The target is a nuclear transport factor 2 family protein from Nocardia.

Target sequence: MLAPDDHLAIHRLVALYGHVIDERQFSRVGEIFTADAEYDVRNRGAGYHRGIAAIRELWTATGNRHPLAHHGTNVLIEERSDGGVDVLSKGVCVHPDGTVHSTTYRQVAVRTADGWRLSSLVAELRTTSGIPAVS

Starting minibinder sequence: MDFTDEELKDFYDDNYNEFVYGRLDPDDPDAQEARRAFIAYGNALDFDKDPEAAEELRAALRRYLK

Co-folded model of the target and the binder:
Amino acid sequence: MLAPDDHLAIHRLVALYGHVIDERQFSRVGEIFTADAEYDVRNRGAGYHRGIAAIRELWTATGNRHPLAHHGTNVLIEERSDGGVDVLSKGVCVHPDGTVHSTTYRQVAVRTADGWRLSSLVAELRTTSGIPAVS
Amino acid sequence: MDFTDEELKDFYDDNYNEFVYGRLDPDDPDAQEARRAFIAYGNALDFDKDPEAAEELRAALRRYLK
């Protein structure tokens, strides 16, 4: 059973994700993710990565292609029957030219000795082709 | 072939945001294929080095960039 402080800690991870990237604080990846976390960004052509070192390397190599800002929104936290914690959120990202894109983030959170961390994040772009059909 | 391997990678790096995040016309099948090919090429660079992905991107860009 998740306590209110667990919910707050998990919300903090969603916020920290944006802050760490936007401020180029790539040494802080381990504050968000477990050491062997899955980071799947194949939906945007940026590959599949395992572990803090790989995520840091990806974010560093991405450089100026990062959006100006990542805004985490619409956070839902659900404890599974097996004790896992699913976190669903969206990202609203602003670009230097003023355009905006939206992403769905499907995440798994785990409790570690050092607090809550994400063990998995899968990003899916919310384009016209990626929107569920009505019917 | 309009792009060498190096020119294709440079074009990809310079235009990633437009093709992946940009508002390409959803009703233009050449635009949508170019986006798909961009994404596949990017994934191939990081994982499998798929020469087929590079050739598919060249073909898609040839059609889209008339």

All structures here are computer models, and every effect on binding is predicted by evaluating their interfaces, not measured.

## Step 1: positions 12 and 46

The binder changes Y to W at position 12 and D to S at position 46. The design ranks better and becomes the current lead. In helix 1, Y12 only grazes target G45, whereas W12 rests against target R65, plausibly because a broad indole suits arginine. In helix 2, S46 keeps the aspartate's light contact with target A46 and G47. Binder N43 loses a main-chain hydrogen bond to target G45. The new packing may outweigh that loss, but neither mutation is tested alone.

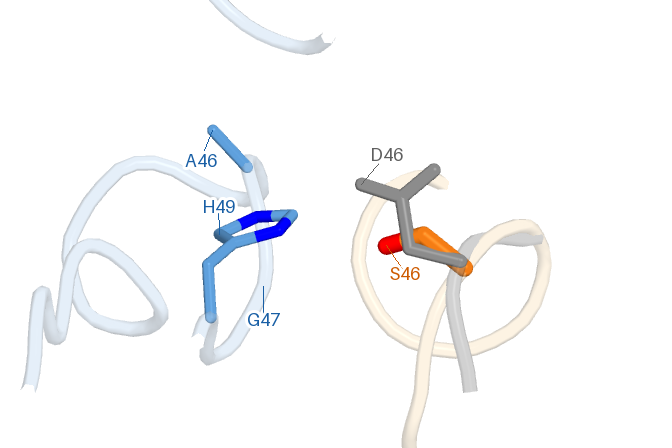
D to S at position 46, with the old side chain gray, the new one orange, and target A46, G47 and H49 blue. Throughout, dashed lines are the polar contacts of just the one model drawn; some don't hold up in repeat predictions, and the text doesn't count them.

## Step 2: positions 20 and 43

With V to A at position 20 and N to R at position 43, the design ranks far worse and is dropped. It cannot be placed reliably on the target, so only the old contacts offer clues. Binder V20 leans on target R44, while binder N43 hydrogen-bonds to the backbone of target R42, A46 and G47. Alanine offers less packing surface, and arginine is probably too long to replace a compact amide against that loop.

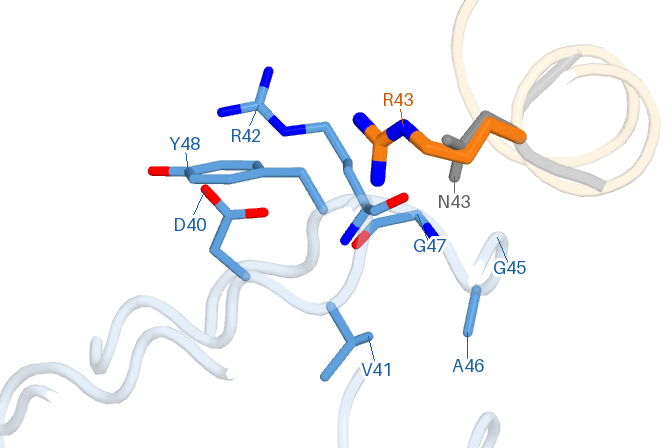
N to R at position 43, superimposed on the earlier pose beside target R42, G45, A46 and G47.

## Step 3: positions 21 and 43

Mutating Y to L at position 21 and N to E at position 43 is predicted to impair binding severely, and the current lead stays. No trustworthy complex emerges. Binder Y21, in helix 1, normally sits among target R44, H95, H101 and L125 and hydrogen-bonds to that arginine. Leucine lacks both ring and hydroxyl, while glutamate cannot donate hydrogen bonds to backbone carbonyls as asparagine can. Either change could be responsible.

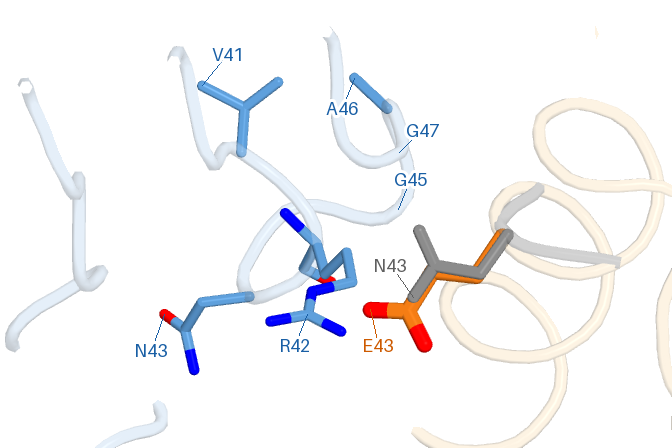
N to E at position 43, overlaid on the earlier pose near target R42, G45, A46 and G47.

## Step 4: positions 18 and 20

Helix 1 takes E to H at position 18 and V to I at position 20. The modelled interface improves, and both are kept. Neither residue at position 18 makes lasting contact with the target. I20 lies against target R44 as valine did; that arginine gains a hydrogen bond from binder Y16 and loses its contact with binder I39. The extra carbon may settle the arginine differently, although removing the charge at position 18 could also matter.

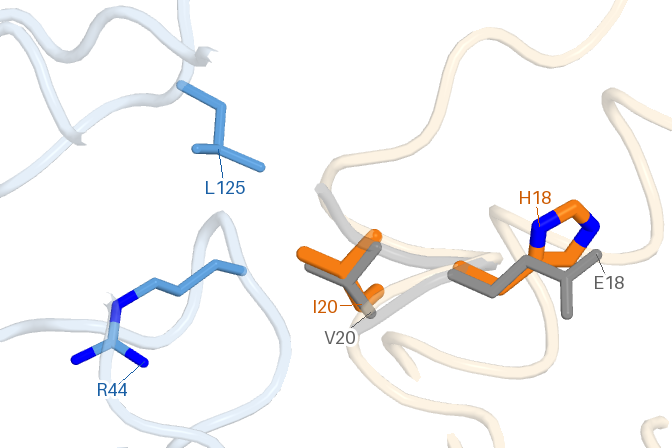
V to I at position 20 and E to H at position 18, with target R44 and L125.

## Step 5: positions 20 and 43

I to M at position 20, with N to Y at position 43, is expected to hurt badly, so neither is retained. The model finds no convincing placement. Flexible methionine may support target R44 less well than isoleucine, and a bulky phenol is unlikely to reproduce the asparagine's hydrogen bonds to the target backbone.

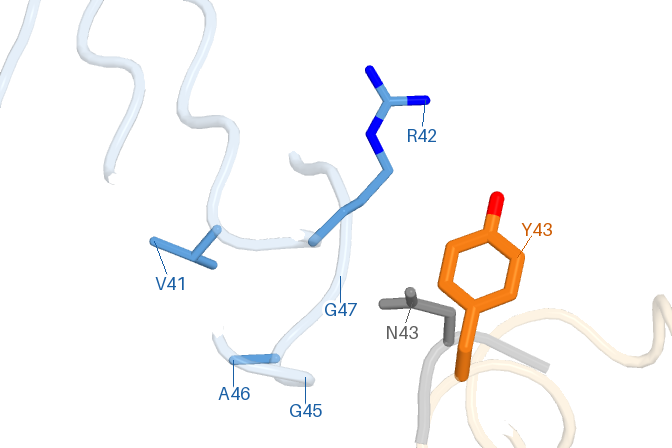
N to Y at position 43, beside target R42, G45, A46 and G47.

## Step 6: positions 21 and 35

The variant with Y to F at position 21 and R to P at position 35 ranks worse and is set aside. F21 keeps the ring's contacts but, lacking a hydroxyl, loses the hydrogen bond to target R44. P35 gives up a marginal contact with target T127, and binder I39 regains contact with target R44. The missing hydrogen bond is one likely cost; proline within helix 2 is another.

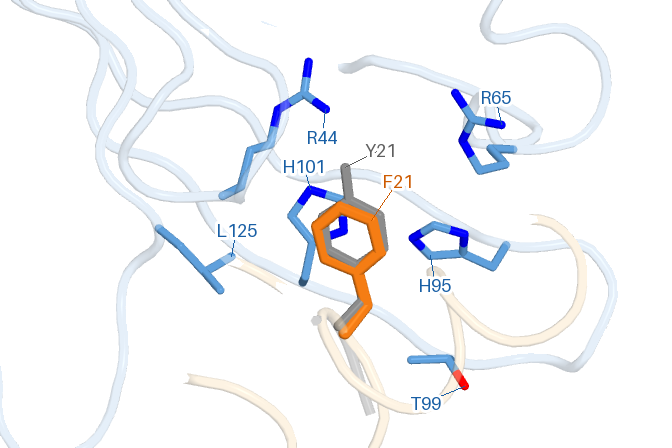
Y to F at position 21, among target R44, H95, H101 and L125.

## Step 7: positions 20 and 21

Together, I to L at position 20 and Y to W at position 21 are predicted to weaken binding, leaving the current lead in place. L20 reaches target L125 as well as R44, and W21 keeps the tyrosine's packing partners. However, the hydrogen bond from position 21 to target R44 disappears again, and binder K9 comes near the similarly charged target R65. Added hydrophobic contact apparently does not compensate.

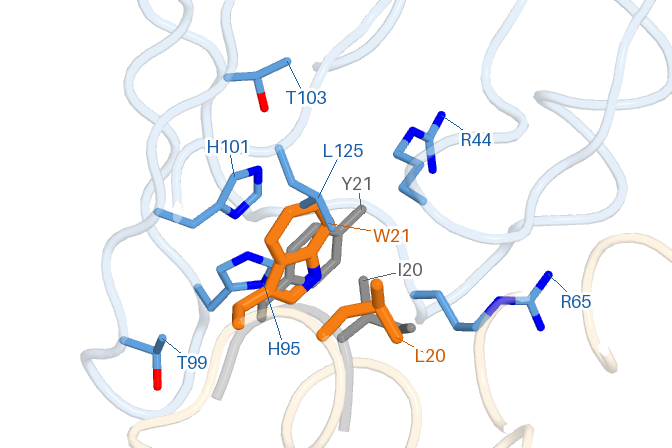
Y to W at position 21 and I to L at position 20, with target R44, H95, H101 and L125.

## Step 8: positions 47 and 48

Next come F to E at position 47 and D to G at position 48. This design ranks better and takes over as the current lead. F47, at the end of helix 2, lies against target R42 and Y48, whereas E47 merely brushes that arginine. Loop position 48 has no persistent contact either way. The contacts do not explain the gain; attraction between glutamate and arginine, or glycine easing the helix exit, are possibilities.

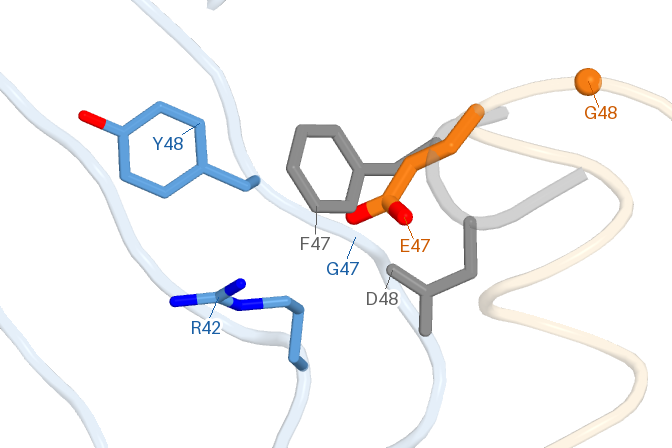
F to E at position 47 and D to G at position 48, near target R42, G47 and Y48.

## Step 9: positions 39 and 47

Changing I to V at position 39 and E to S at position 47 leaves the ranking about the same, and the current lead stands. Valine covers target G45 as isoleucine does, while serine loses only a glancing contact with target R42. The charge at position 47 therefore seems dispensable.

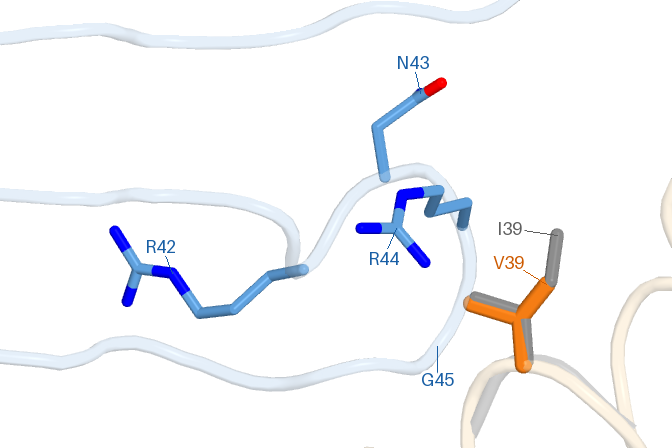
I to V at position 39, facing target R42, N43, R44 and G45.

## Step 10: positions 21 and 35

Y to A at position 21 and R to S at position 35 are predicted to weaken binding greatly, and both are discarded. The binder's placement becomes uncertain. Because binder R35 only skims target L125 and T127, the likelier cause is removal of the tyrosine's ring and hydrogen bond, though the pair cannot be separated.

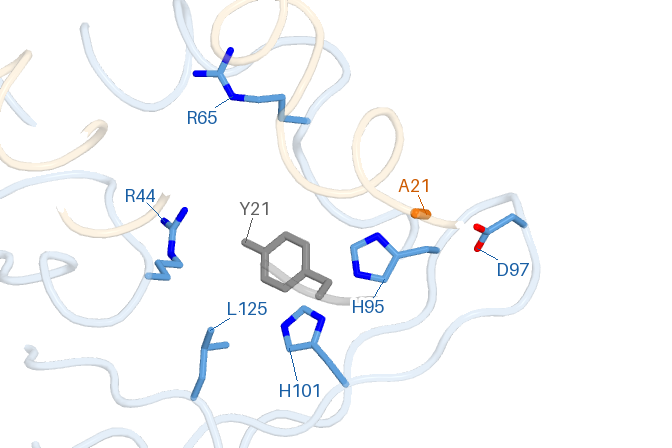
Y to A at position 21, superimposed on the earlier pose among target R44, H95, H101 and L125.

## Step 11: positions 17 and 39

After N to W at position 17 and I to Q at position 39, the modelled interface deteriorates sharply, and neither is kept. W17 preserves the asparagine's packing and backbone hydrogen bond with target R65 and adds target H95 and P96. Q39 trades contact with target G45 for a hydrogen bond to the backbone of target N43. Binder N43 and S46 also gain bonds to the target backbone. These additions do not explain the result, but binder Y21 stops packing against target R44, suggesting that a central interaction is disturbed.

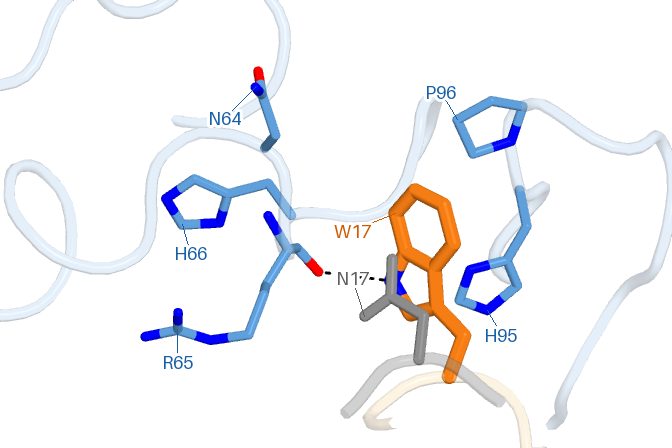
N to W at position 17, with target R65, H95 and P96.

## Step 12: positions 26 and 39

P to E at position 26, paired with I to V at position 39, has essentially no predicted effect on binding and is not adopted. Unlike proline, E26 reaches from the binder's loop to touch and hydrogen-bond to target T128. V39 still covers target G45. A peripheral hydrogen bond may be worth little where water can compete.

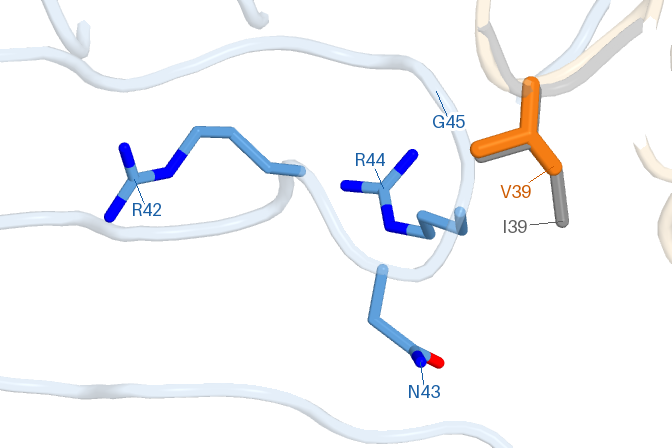
I to V at position 39, alongside target R42, N43, R44 and G45.

## Step 13: positions 42 and 43

Helix 2 takes G to A at position 42 and N to Y at position 43. The result ranks far worse and is rejected. There is no dependable bound structure. Binder G42 lightly touches target G45, so even a methyl might crowd it, but loss of the asparagine is the feature shared with steps 2, 3 and 5.

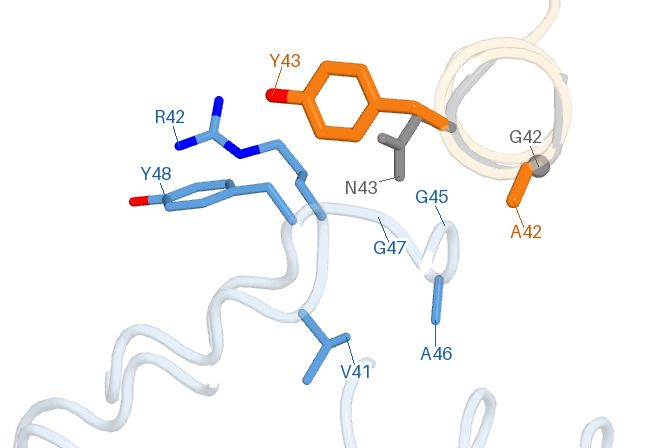
N to Y at position 43 and G to A at position 42, overlaid on the earlier pose by target R42, G45, A46 and G47.

## Step 14: positions 46 and 47

With S to A at position 46 and E to D at position 47, predicted binding is about unchanged, so the current lead remains. Binder A46 still grazes target A46 and G47, and the shorter D47 loses a faint contact with target R42. These edge contacts appear to contribute little.

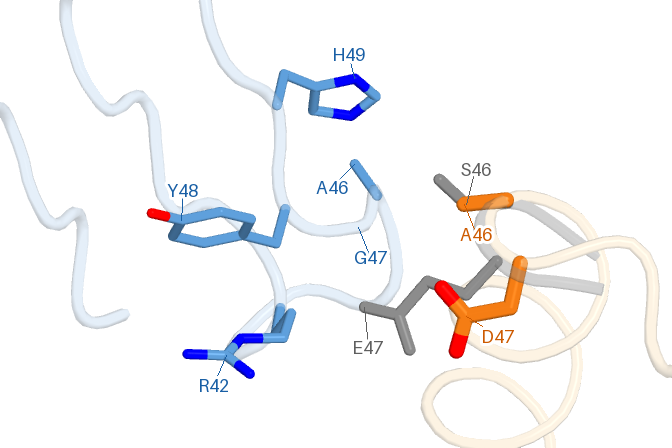
S to A at position 46 and E to D at position 47, near target R42, A46, G47, Y48 and H49.

## Step 15: positions 21 and 35

Y to Q at position 21 and R to K at position 35 are expected to hurt substantially, and neither carries forward. Q21 contacts and hydrogen-bonds to target H95 and H101 but abandons target R44 and L125. Binder Y16 also loses the bond gained in step 4, while K35 stays marginal at target T127. Polar bonds to the histidines seem a poor substitute for a ring that also holds the arginine.

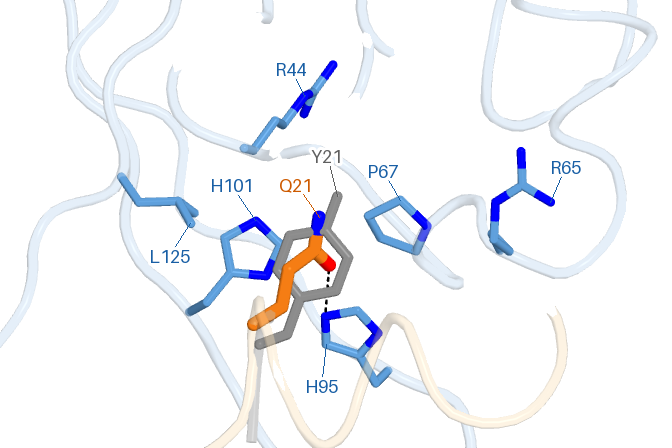
Y to Q at position 21, among target R44, H95, H101 and L125.

## Step 16: positions 17 and 26

The mutations N to M at position 17 and P to Y at position 26 are predicted to impair binding and are left out. M17 lies against target R65 and H95 but loses the asparagine's hydrogen bond to the arginine's backbone. Y26 adds contact with target T128. The lost bond may cost more than the new packing returns.

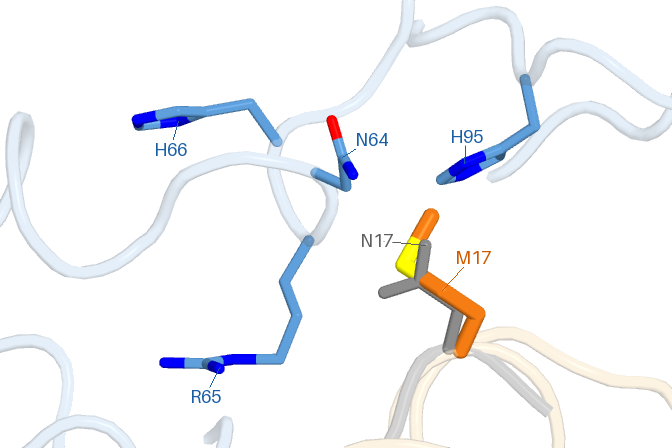
N to M at position 17, beside target N64, R65, H66 and H95.

## The final design and what the target favors

The best design is the one from step 8: MDFTDEELKDFWDDNYNHFIYGRLDPDDPDAQEARRAFIAYGNALSEGKDPEAAEELRAALRRYLK

It ranks far better than the start and carries W12, H18, I20, S46, E47 and G48, with a confidently modelled interface.

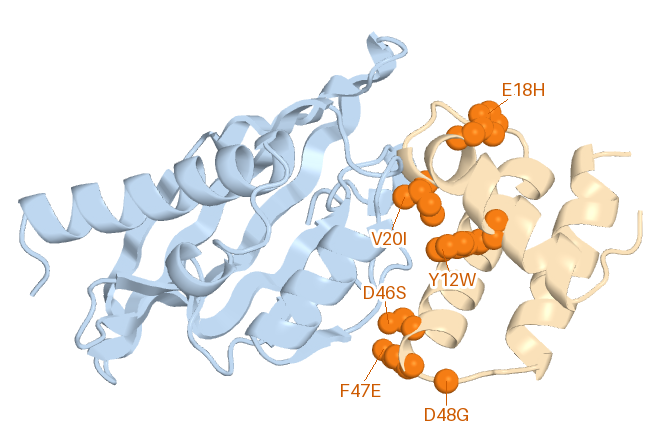
The final complex, with the target pale blue, the binder pale orange and side chains that differ from the start as orange spheres.

The predictions favor a binder that holds target R44 and R65 with one helix and meets the target's R42 to G47 loop with the other. On helix 1, they favor tyrosine at position 21, whose ring fits among target R44, H95, H101 and L125 while its hydroxyl bonds to the arginine. Branched, hydrophobic I20 and hydrogen-bonding Y16 also engage target R44. Target R65 is met by aromatic W12 and Y16, a salt bridge from D13 and a hydrogen bond to its backbone from the small amide of N17.

On helix 2, the preference is for asparagine at position 43 to bond with the target backbone, and isoleucine or valine at position 39 over target G45. Binder positions 46 and 47 look tolerant.

The predictions argue against replacing binder Y21 or N43, putting large hydrophobic residues at position 17, or placing proline within a helix, although each was tried only alongside another mutation. Extra contacts seem to offer little when they come at the expense of the central ones.